# Designing a minibinder against a homing endonuclease zinc-binding loop region

This site asks a helical binder to meet three kinds of chemistry at once: a loop with exposed backbone, a nonpolar patch and a cluster of glutamates. The target is the zinc-binding loop region of a homing endonuclease domain-containing protein from Rhodobacterales, and the binder has 66 residues. All structures and binding effects here, however plausible, are computed rather than measured.

Target sequence: MMSHFSDDLNVWLRFLSKRIQSFQRDTLFELTATESRIWWAELIEEALTTEQQIRLLLDQAKASKEGCLEAAVVRPRRISVRGKQIYAYQLVYWAGNALIPSDNDVVRHKCHNRLCVNPQHLTHGTQLENVNDTRDR

Starting binder: QSLLEVHVERYRKARNAFRRAKAAGNKKGMKEAGLWVKFAQRRLIKQAKKSGDEELLRRVMELFKQ

Predicted structure:
Amino acid sequence: MMSHFSDDLNVWLRFLSKRIQSFQRDTLFELTATESRIWWAELIEEALTTEQQIRLLLDQAKASKEGCLEAAVVRPRRISVRGKQIYAYQLVYWAGNALIPSDNDVVRHKCHNRLCVNPQHLTHGTQLENVNDTRDR
Amino acid sequence: QSLLEVHVERYRKARNAFRRAKAAGNKKGMKEAGLWVKFAQRRLIKQAKKSGDEELLRRVMELFKQ
Repeated sequence: MMSHFSDDLNVWLRFLSKRIQSFQRDTLFELTATESRIWWAELIEEALTTEQQIRLLLDQAKASKEGCLEAAVVRPRRISVRGKQIYAYQLVYWAGNALIPSDNDVVRHKCHNRLCVNPQHLTHGTQLENVNDTRDR
Repeated sequence: QSLLEVHVERYRKARNAFRRAKAAGNKKGMKEAGLWVKFAQRRLIKQAKKSGDEELLRRVMELFKQ
């Protein structure tokens, strides 16, 4: 447990394994699938590796204002996972919540800091909603 | 329920959905169920290999032939 993590983040981390284990035991997968959805499902199914990667990202992140955890200095951090490059905040959000994104889902930063990987600062929406957010800034 | 049993159940459900789609001439349903069949097969193979049990892997591969 990192001393600079908020109570909400520590709770989220304590239940990380439970969320992934719940996914692993689900026998009623939606049979509507794309290659992208299968890729995310396999990532979440590699539970131990995925949990370790999420914890390492958060542990290595630099604490910043408003409880942000910055995984990079200039640009959002990209990582290579299962032969594909994704943003670190995508791994934390989707896999950490044991969720499979649809094709139009994007991760949004409630903190408006694109370097941030704190799952408490992340949510999701559609690409249309994300465009409207960036316009208002 | 063990993870092996979960993946067997996933495989059977996806295979049954594929067979139903084929019987109905539903090409989109066949493609989508087929992706889940392959997913379940990969998980079963990985689980069997992780166990180190060669007999289990043989039985898993035999299941796919049925």

Each variant is compared with the parent, the best design up to that point. Substitutions are always in the binder.

## Helix 2 and the acidic patch

The first variant combines E32→I and R42→V. Binder E32 rests against target T32, and R42 forms a salt bridge with target E42. With this pair, the predicted hold on the target loosens sharply. No reliable bound structure emerges. Valine cannot pair with a carboxylate, and both new residues are β-branched, which helices tend to disfavor.

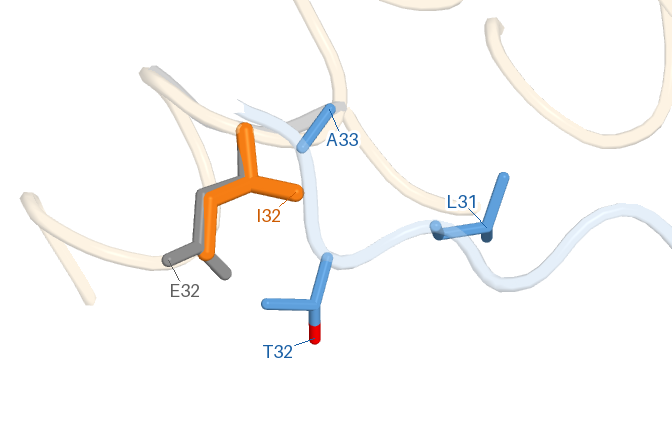
E32→I, overlaid on the parent's pose near target L31, T32 and A33, with the old side chain gray, the new one orange and the target blue. The close-ups each come from a single predicted structure, whose polar contacts are dashed; the description keeps to bonds found in a majority of the models.

Next come G34→N, at a position without lasting target contact, and R43→M, whose arginine lies against target E45 and pairs with E46. As far as predicted binding goes, the combination is detrimental. N34 remains out of contact, while M43 keeps the E45 contact but loses the salt bridge, a likely cost. Binder R10 also loses its hydrogen bonds to the backbone of target F23 and D26.

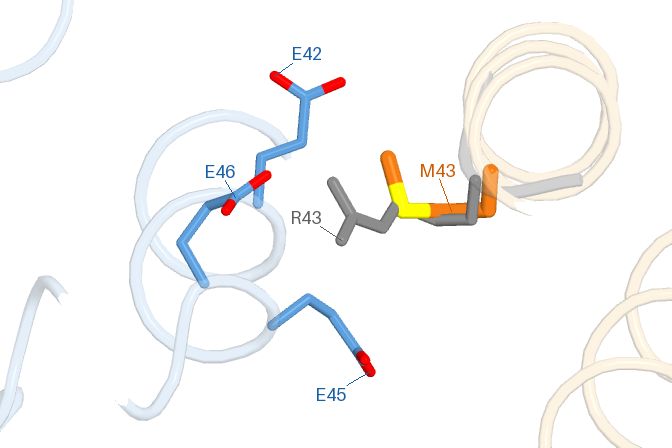
R43→M beside target E42, E45 and E46.

## The target loop and nonpolar patch

R10→Y and W36→Q alter two well-connected residues. R10 hydrogen-bonds to the backbone of target F23, Q24 and D26, touches F29 and pairs with E45. W36 lies among target F29, E30, L31, A33, I38 and A41 and bonds to the E30 backbone. It seems from the prediction that this variant binds far less strongly than the parent. Its placement is uncertain. Tyrosine lacks arginine's charge and multiple donors, and glutamine lacks the broad indole surface, so either loss could be responsible.

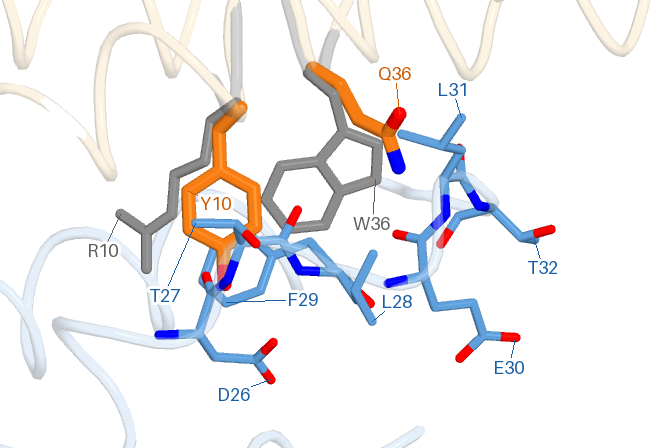
R10→Y and W36→Q, overlaid on the parent's pose along target D26 to T32.

Binder E9 touches target T27, and F39 sits against target F29, I38, A41, E42 and E45. Our model suggests that E9→H with F39→E greatly hinders recognition of the target. The complex is poorly defined, plausibly because a carboxylate now faces both nonpolar surface and other carboxylates.

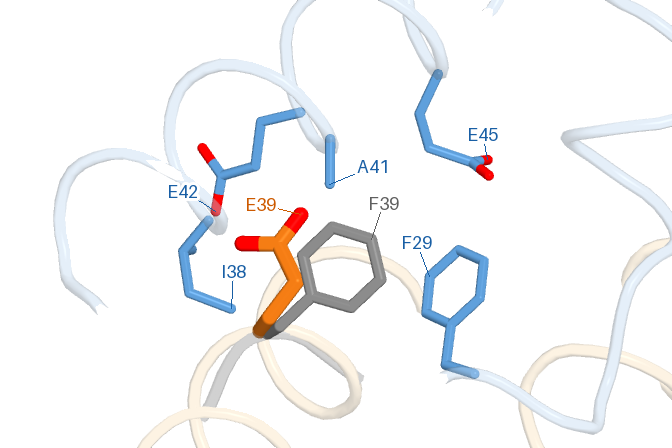
F39→E, overlaid on the parent's pose near target F29, I38, A41, E42 and E45.

K13→N replaces a lysine that hydrogen-bonds to target T27 and its backbone and touches L28, while E32→Q alters the neighbor of target T32. For this binder, the pair is predicted to hinder binding severely. No dependable arrangement is found. Asparagine may be too short to reach the loop, though the lost charge at position 32 could also matter.

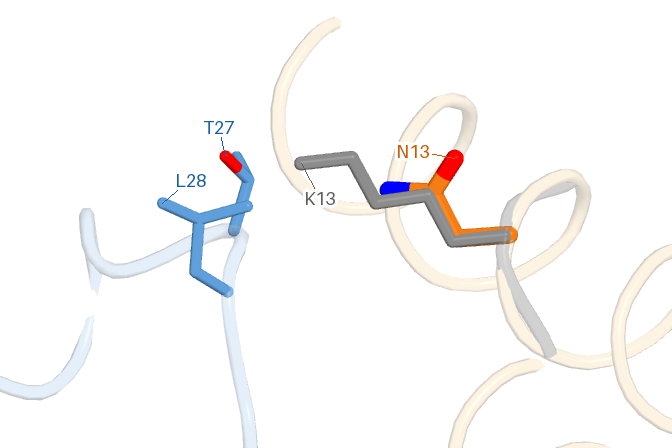
K13→N, overlaid on the parent's pose beside target T27 and L28.

## Around the target's glutamates

Binder R42 and K46 form salt bridges with target E42 and E46, respectively. With R42→Q and K46→H, the modelled hold loosens markedly. The binder has no convincing docked position. Glutamine is neutral and histidine mostly so, which probably leaves the acidic patch short of partners.

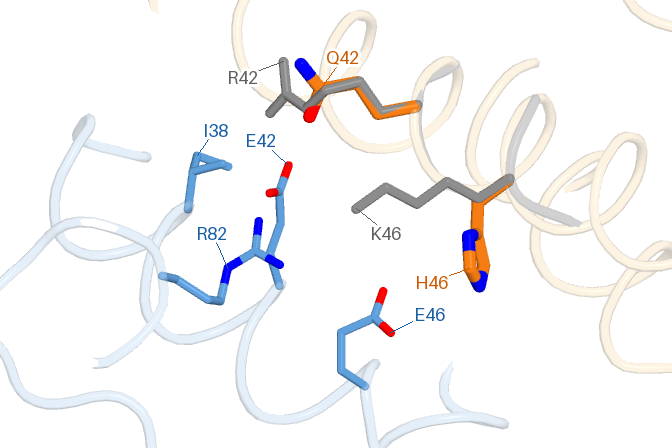
R42→Q and K46→H, overlaid on the parent's pose near target E42, E46 and R82.

H7→R changes a residue that only grazes target E45, and R20→E changes one with no persistent contact. As far as predicted binding goes, this pair is highly beneficial. R7 forms a salt bridge with E45, while E20 stays off the interface. Binder W36 and F39 gain contact with target L28, although W36 lets go of E30 and binder E32 draws back from T32. Arginine's reach and charge offer the likeliest explanation, but R20→E may contribute. Both substitutions pass into the new parent.

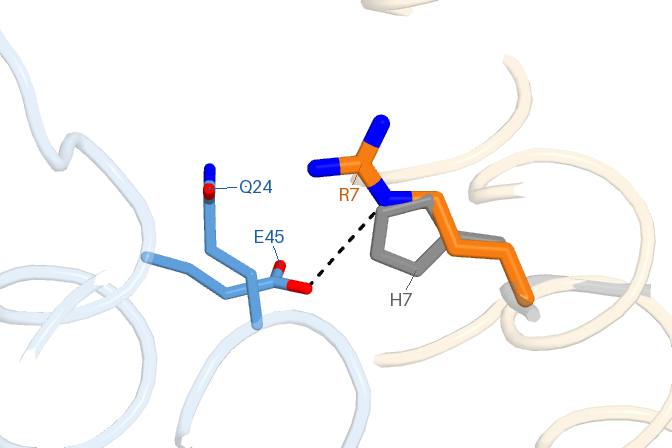
H7→R beside target Q24 and E45.

R7→K alters that new partner of target E45, and E32→H replaces a residue now just brushing target T32 and A33. It seems that this variant binds much less strongly than the parent in the model. Its binding mode is unresolved. Lysine keeps the charge, so arginine's length and geometry may matter, or the cost may lie at position 32.

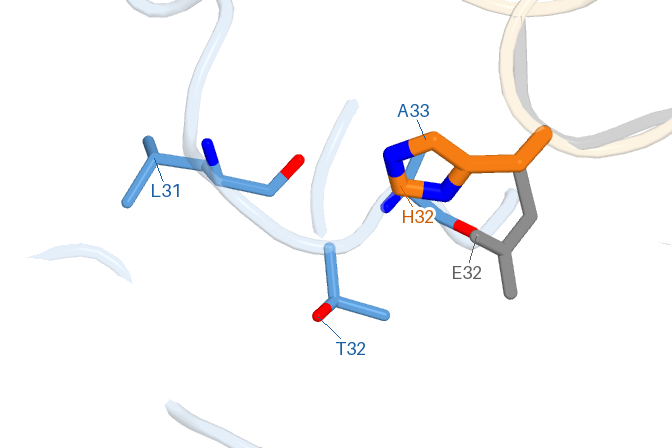
E32→H, overlaid on the parent's pose near target L31, T32 and A33.

Binder L35 covers target A33, T34 and I38, while R43 touches E45 and pairs with E46, close to the target's like-charged R82. Our model suggests that L35→E with R43→I strongly hinders recognition. E35 retains only A33, and I43 touches E45 without a salt bridge. The binder's N-terminus also loses contact with target Q24 and R25. Charge on the nonpolar patch and a missing partner for E46 are both plausible causes.

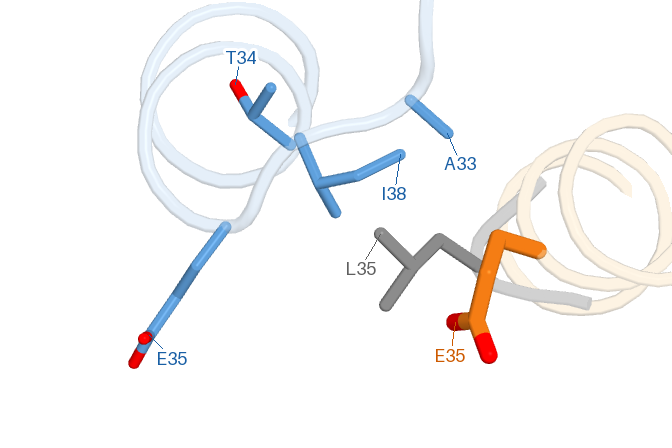
L35→E beside target A33, T34, E35 and I38.

## Helix 1 and the neighboring aromatic contact

E9→D shortens a residue that skims target T27. R10→Q replaces the arginine that bonds to the backbone of target F23, Q24 and D26, touches T27 and L28 and pairs with E45. For this binder, the two are expected to hinder binding greatly. D9 makes no regular contact. Q10 touches F29 and keeps the D26 bond, but loses the other backbone bonds and the salt bridge, and binder R43 parts from E46. A neutral amide apparently cannot tie the loop to the acidic helix as guanidinium does.

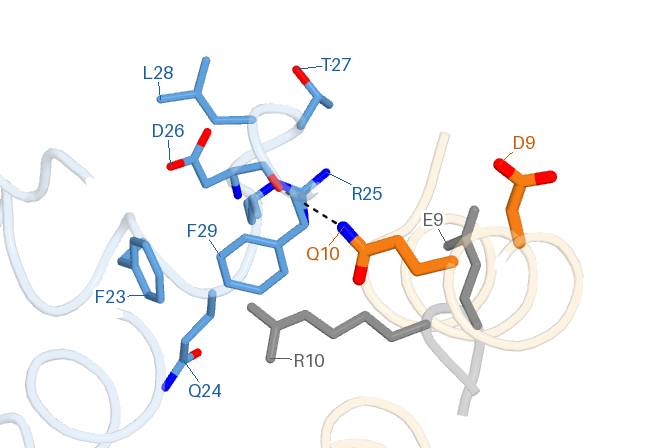
R10→Q and E9→D beside target F23 to F29.

Binder A14 makes glancing contact with target F29, and F39 now meets target L28, I38, A41 and E42. With A14→M and F39→I, the computed hold loosens drastically. The model cannot place the binder with assurance. Isoleucine is nonpolar but may not fill the space of a flat ring, and methionine may crowd the loop.

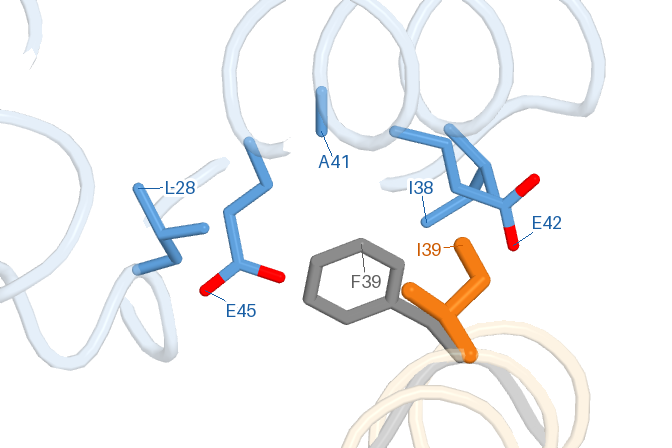
F39→I, overlaid on the parent's pose near target L28, I38, A41 and E42.

F39→K changes the same ring, and K46→A removes a lysine paired with target E46 and close to R82. As far as predicted binding goes, the combination is very detrimental. No trustworthy complex results. Despite the nearby acids, lysine probably suits this partly buried position poorly, and alanine cannot maintain the salt bridge.

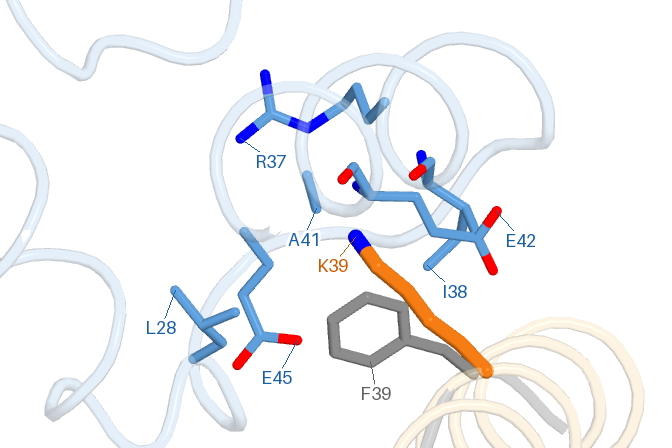
F39→K, overlaid on the parent's pose near target L28, I38, A41 and E42.

## Along helix 2

Q47→H and K50→R change residues that make no sustained contact with the target. It seems from the prediction that this variant binds more strongly than the parent. H47 remains unengaged, but R50 forms a salt bridge with target E46. Arginine's longer reach probably accounts for the gain, although it is not tested alone. Both substitutions are carried forward.

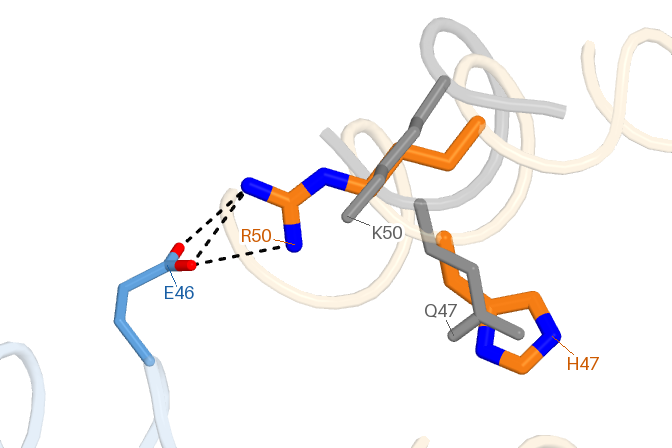
K50→R and Q47→H with target E46.

Binder L35 lies over target A33, T34 and I38, next to W36, which meets target F29, L31, A33, I38 and A41. Our model suggests that L35→R with W36→V severely hinders recognition. The docking becomes uncertain, probably because the pair adds charge to the nonpolar patch and removes much of its cover.

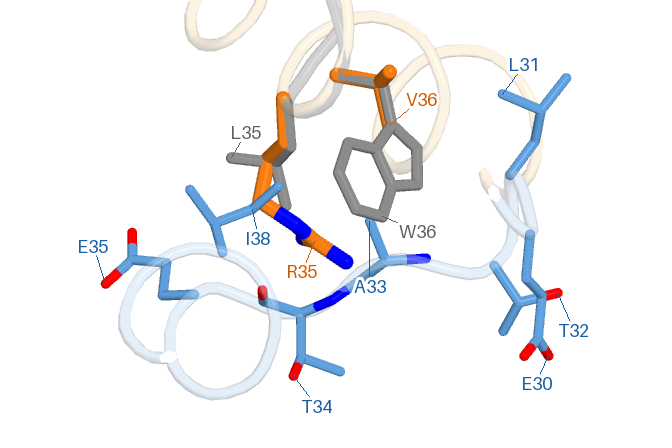
L35→R and W36→V, overlaid on the parent's pose near target L31, A33, T34 and I38.

## Positions across the three helices

A33→T changes a binder residue with no regular target contact, and R50→L replaces a partner of target E46. For this binder, the pair is predicted to hinder binding. Neither new residue engages the target. The lost salt bridge is the simplest explanation and is consistent with the earlier gain when arginine arrived here.

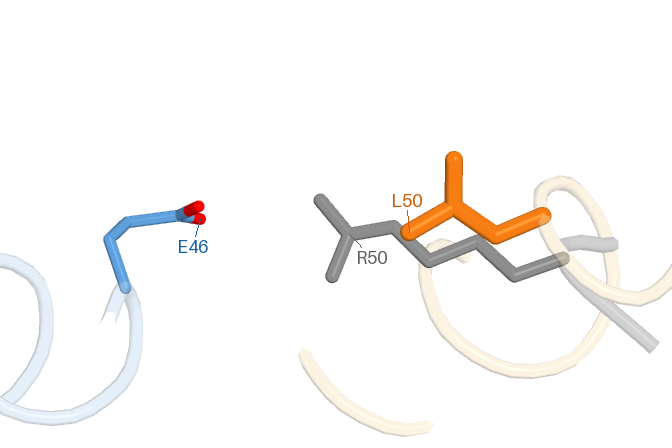
R50→L with target E46.

G34→N returns, this time with E55→D in helix 3, and neither original residue has a lasting target contact. With these substitutions, the predicted hold is essentially unchanged. Both new side chains stay clear of the target, and the parent is kept. This tolerance of N34 points to R43→M as the likelier cause of the earlier loss.

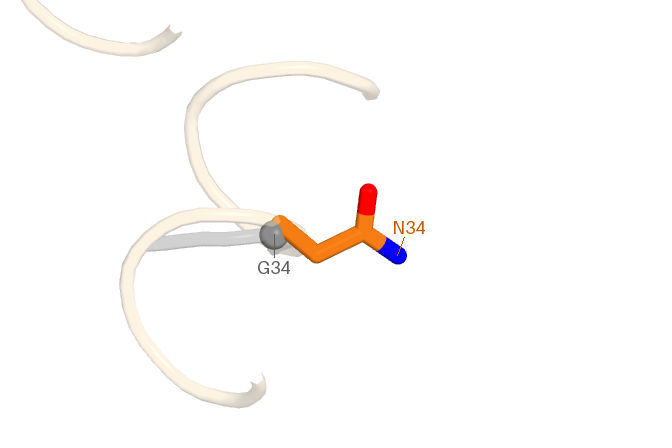
G34→N, with no target residue near enough to draw.

Y11→F and M61→L replace residues in helices 1 and 3 that do not consistently meet the target. As far as predicted binding goes, the pair is neutral. Neither gains a contact, as might be expected of conservative changes away from the interface, and the parent stays.

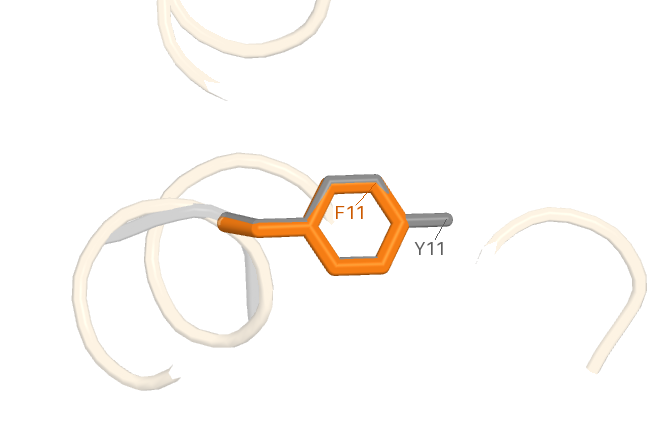
Y11→F, with no target residue near enough to draw.

## The assembled interface

The best design carries H7→R, R20→E, Q47→H and K50→R. It has a confidently modelled interface and is predicted to bind far better than the start.

Final binder: QSLLEVRVERYRKARNAFREAKAAGNKKGMKEAGLWVKFAQRRLIKHAKRSGDEELLRRVMELFKQ

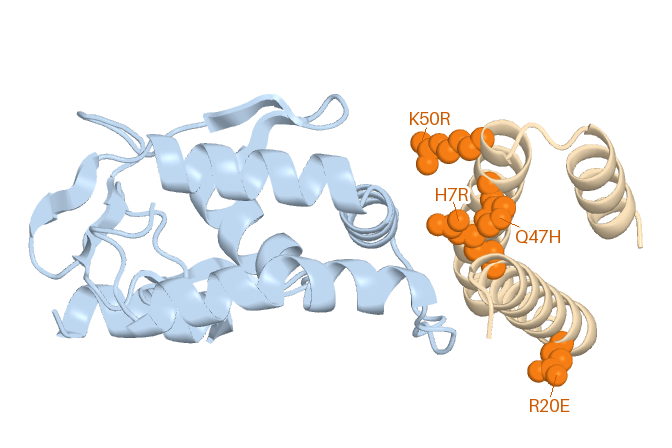
The final complex, with the target pale blue, the binder pale orange and the side chains that differ from the start as orange spheres.

Because substitutions come in pairs, each position's role is an inference. The predictions favor arginine at binder position 10, bonding to the backbone of target F23, Q24 and D26, and at position 7, joining R10 in pairing with E45. They favor a nonpolar center of L35, W36 and F39, including both aromatic rings, over target F29, L31, A33, I38 and A41. Beside it, they favor the long cations R42, R43, K46 and R50 facing target E42 and E46.

The changes to avoid are charge or smaller side chains in the nonpolar center, and neutral replacements for the salt-bridging residues. Binder K13 and E32 also warrant caution, since every variant that alters them is predicted to bind far worse, though always alongside another substitution. Conservative changes away from the interface appear tolerated but bring no predicted gain.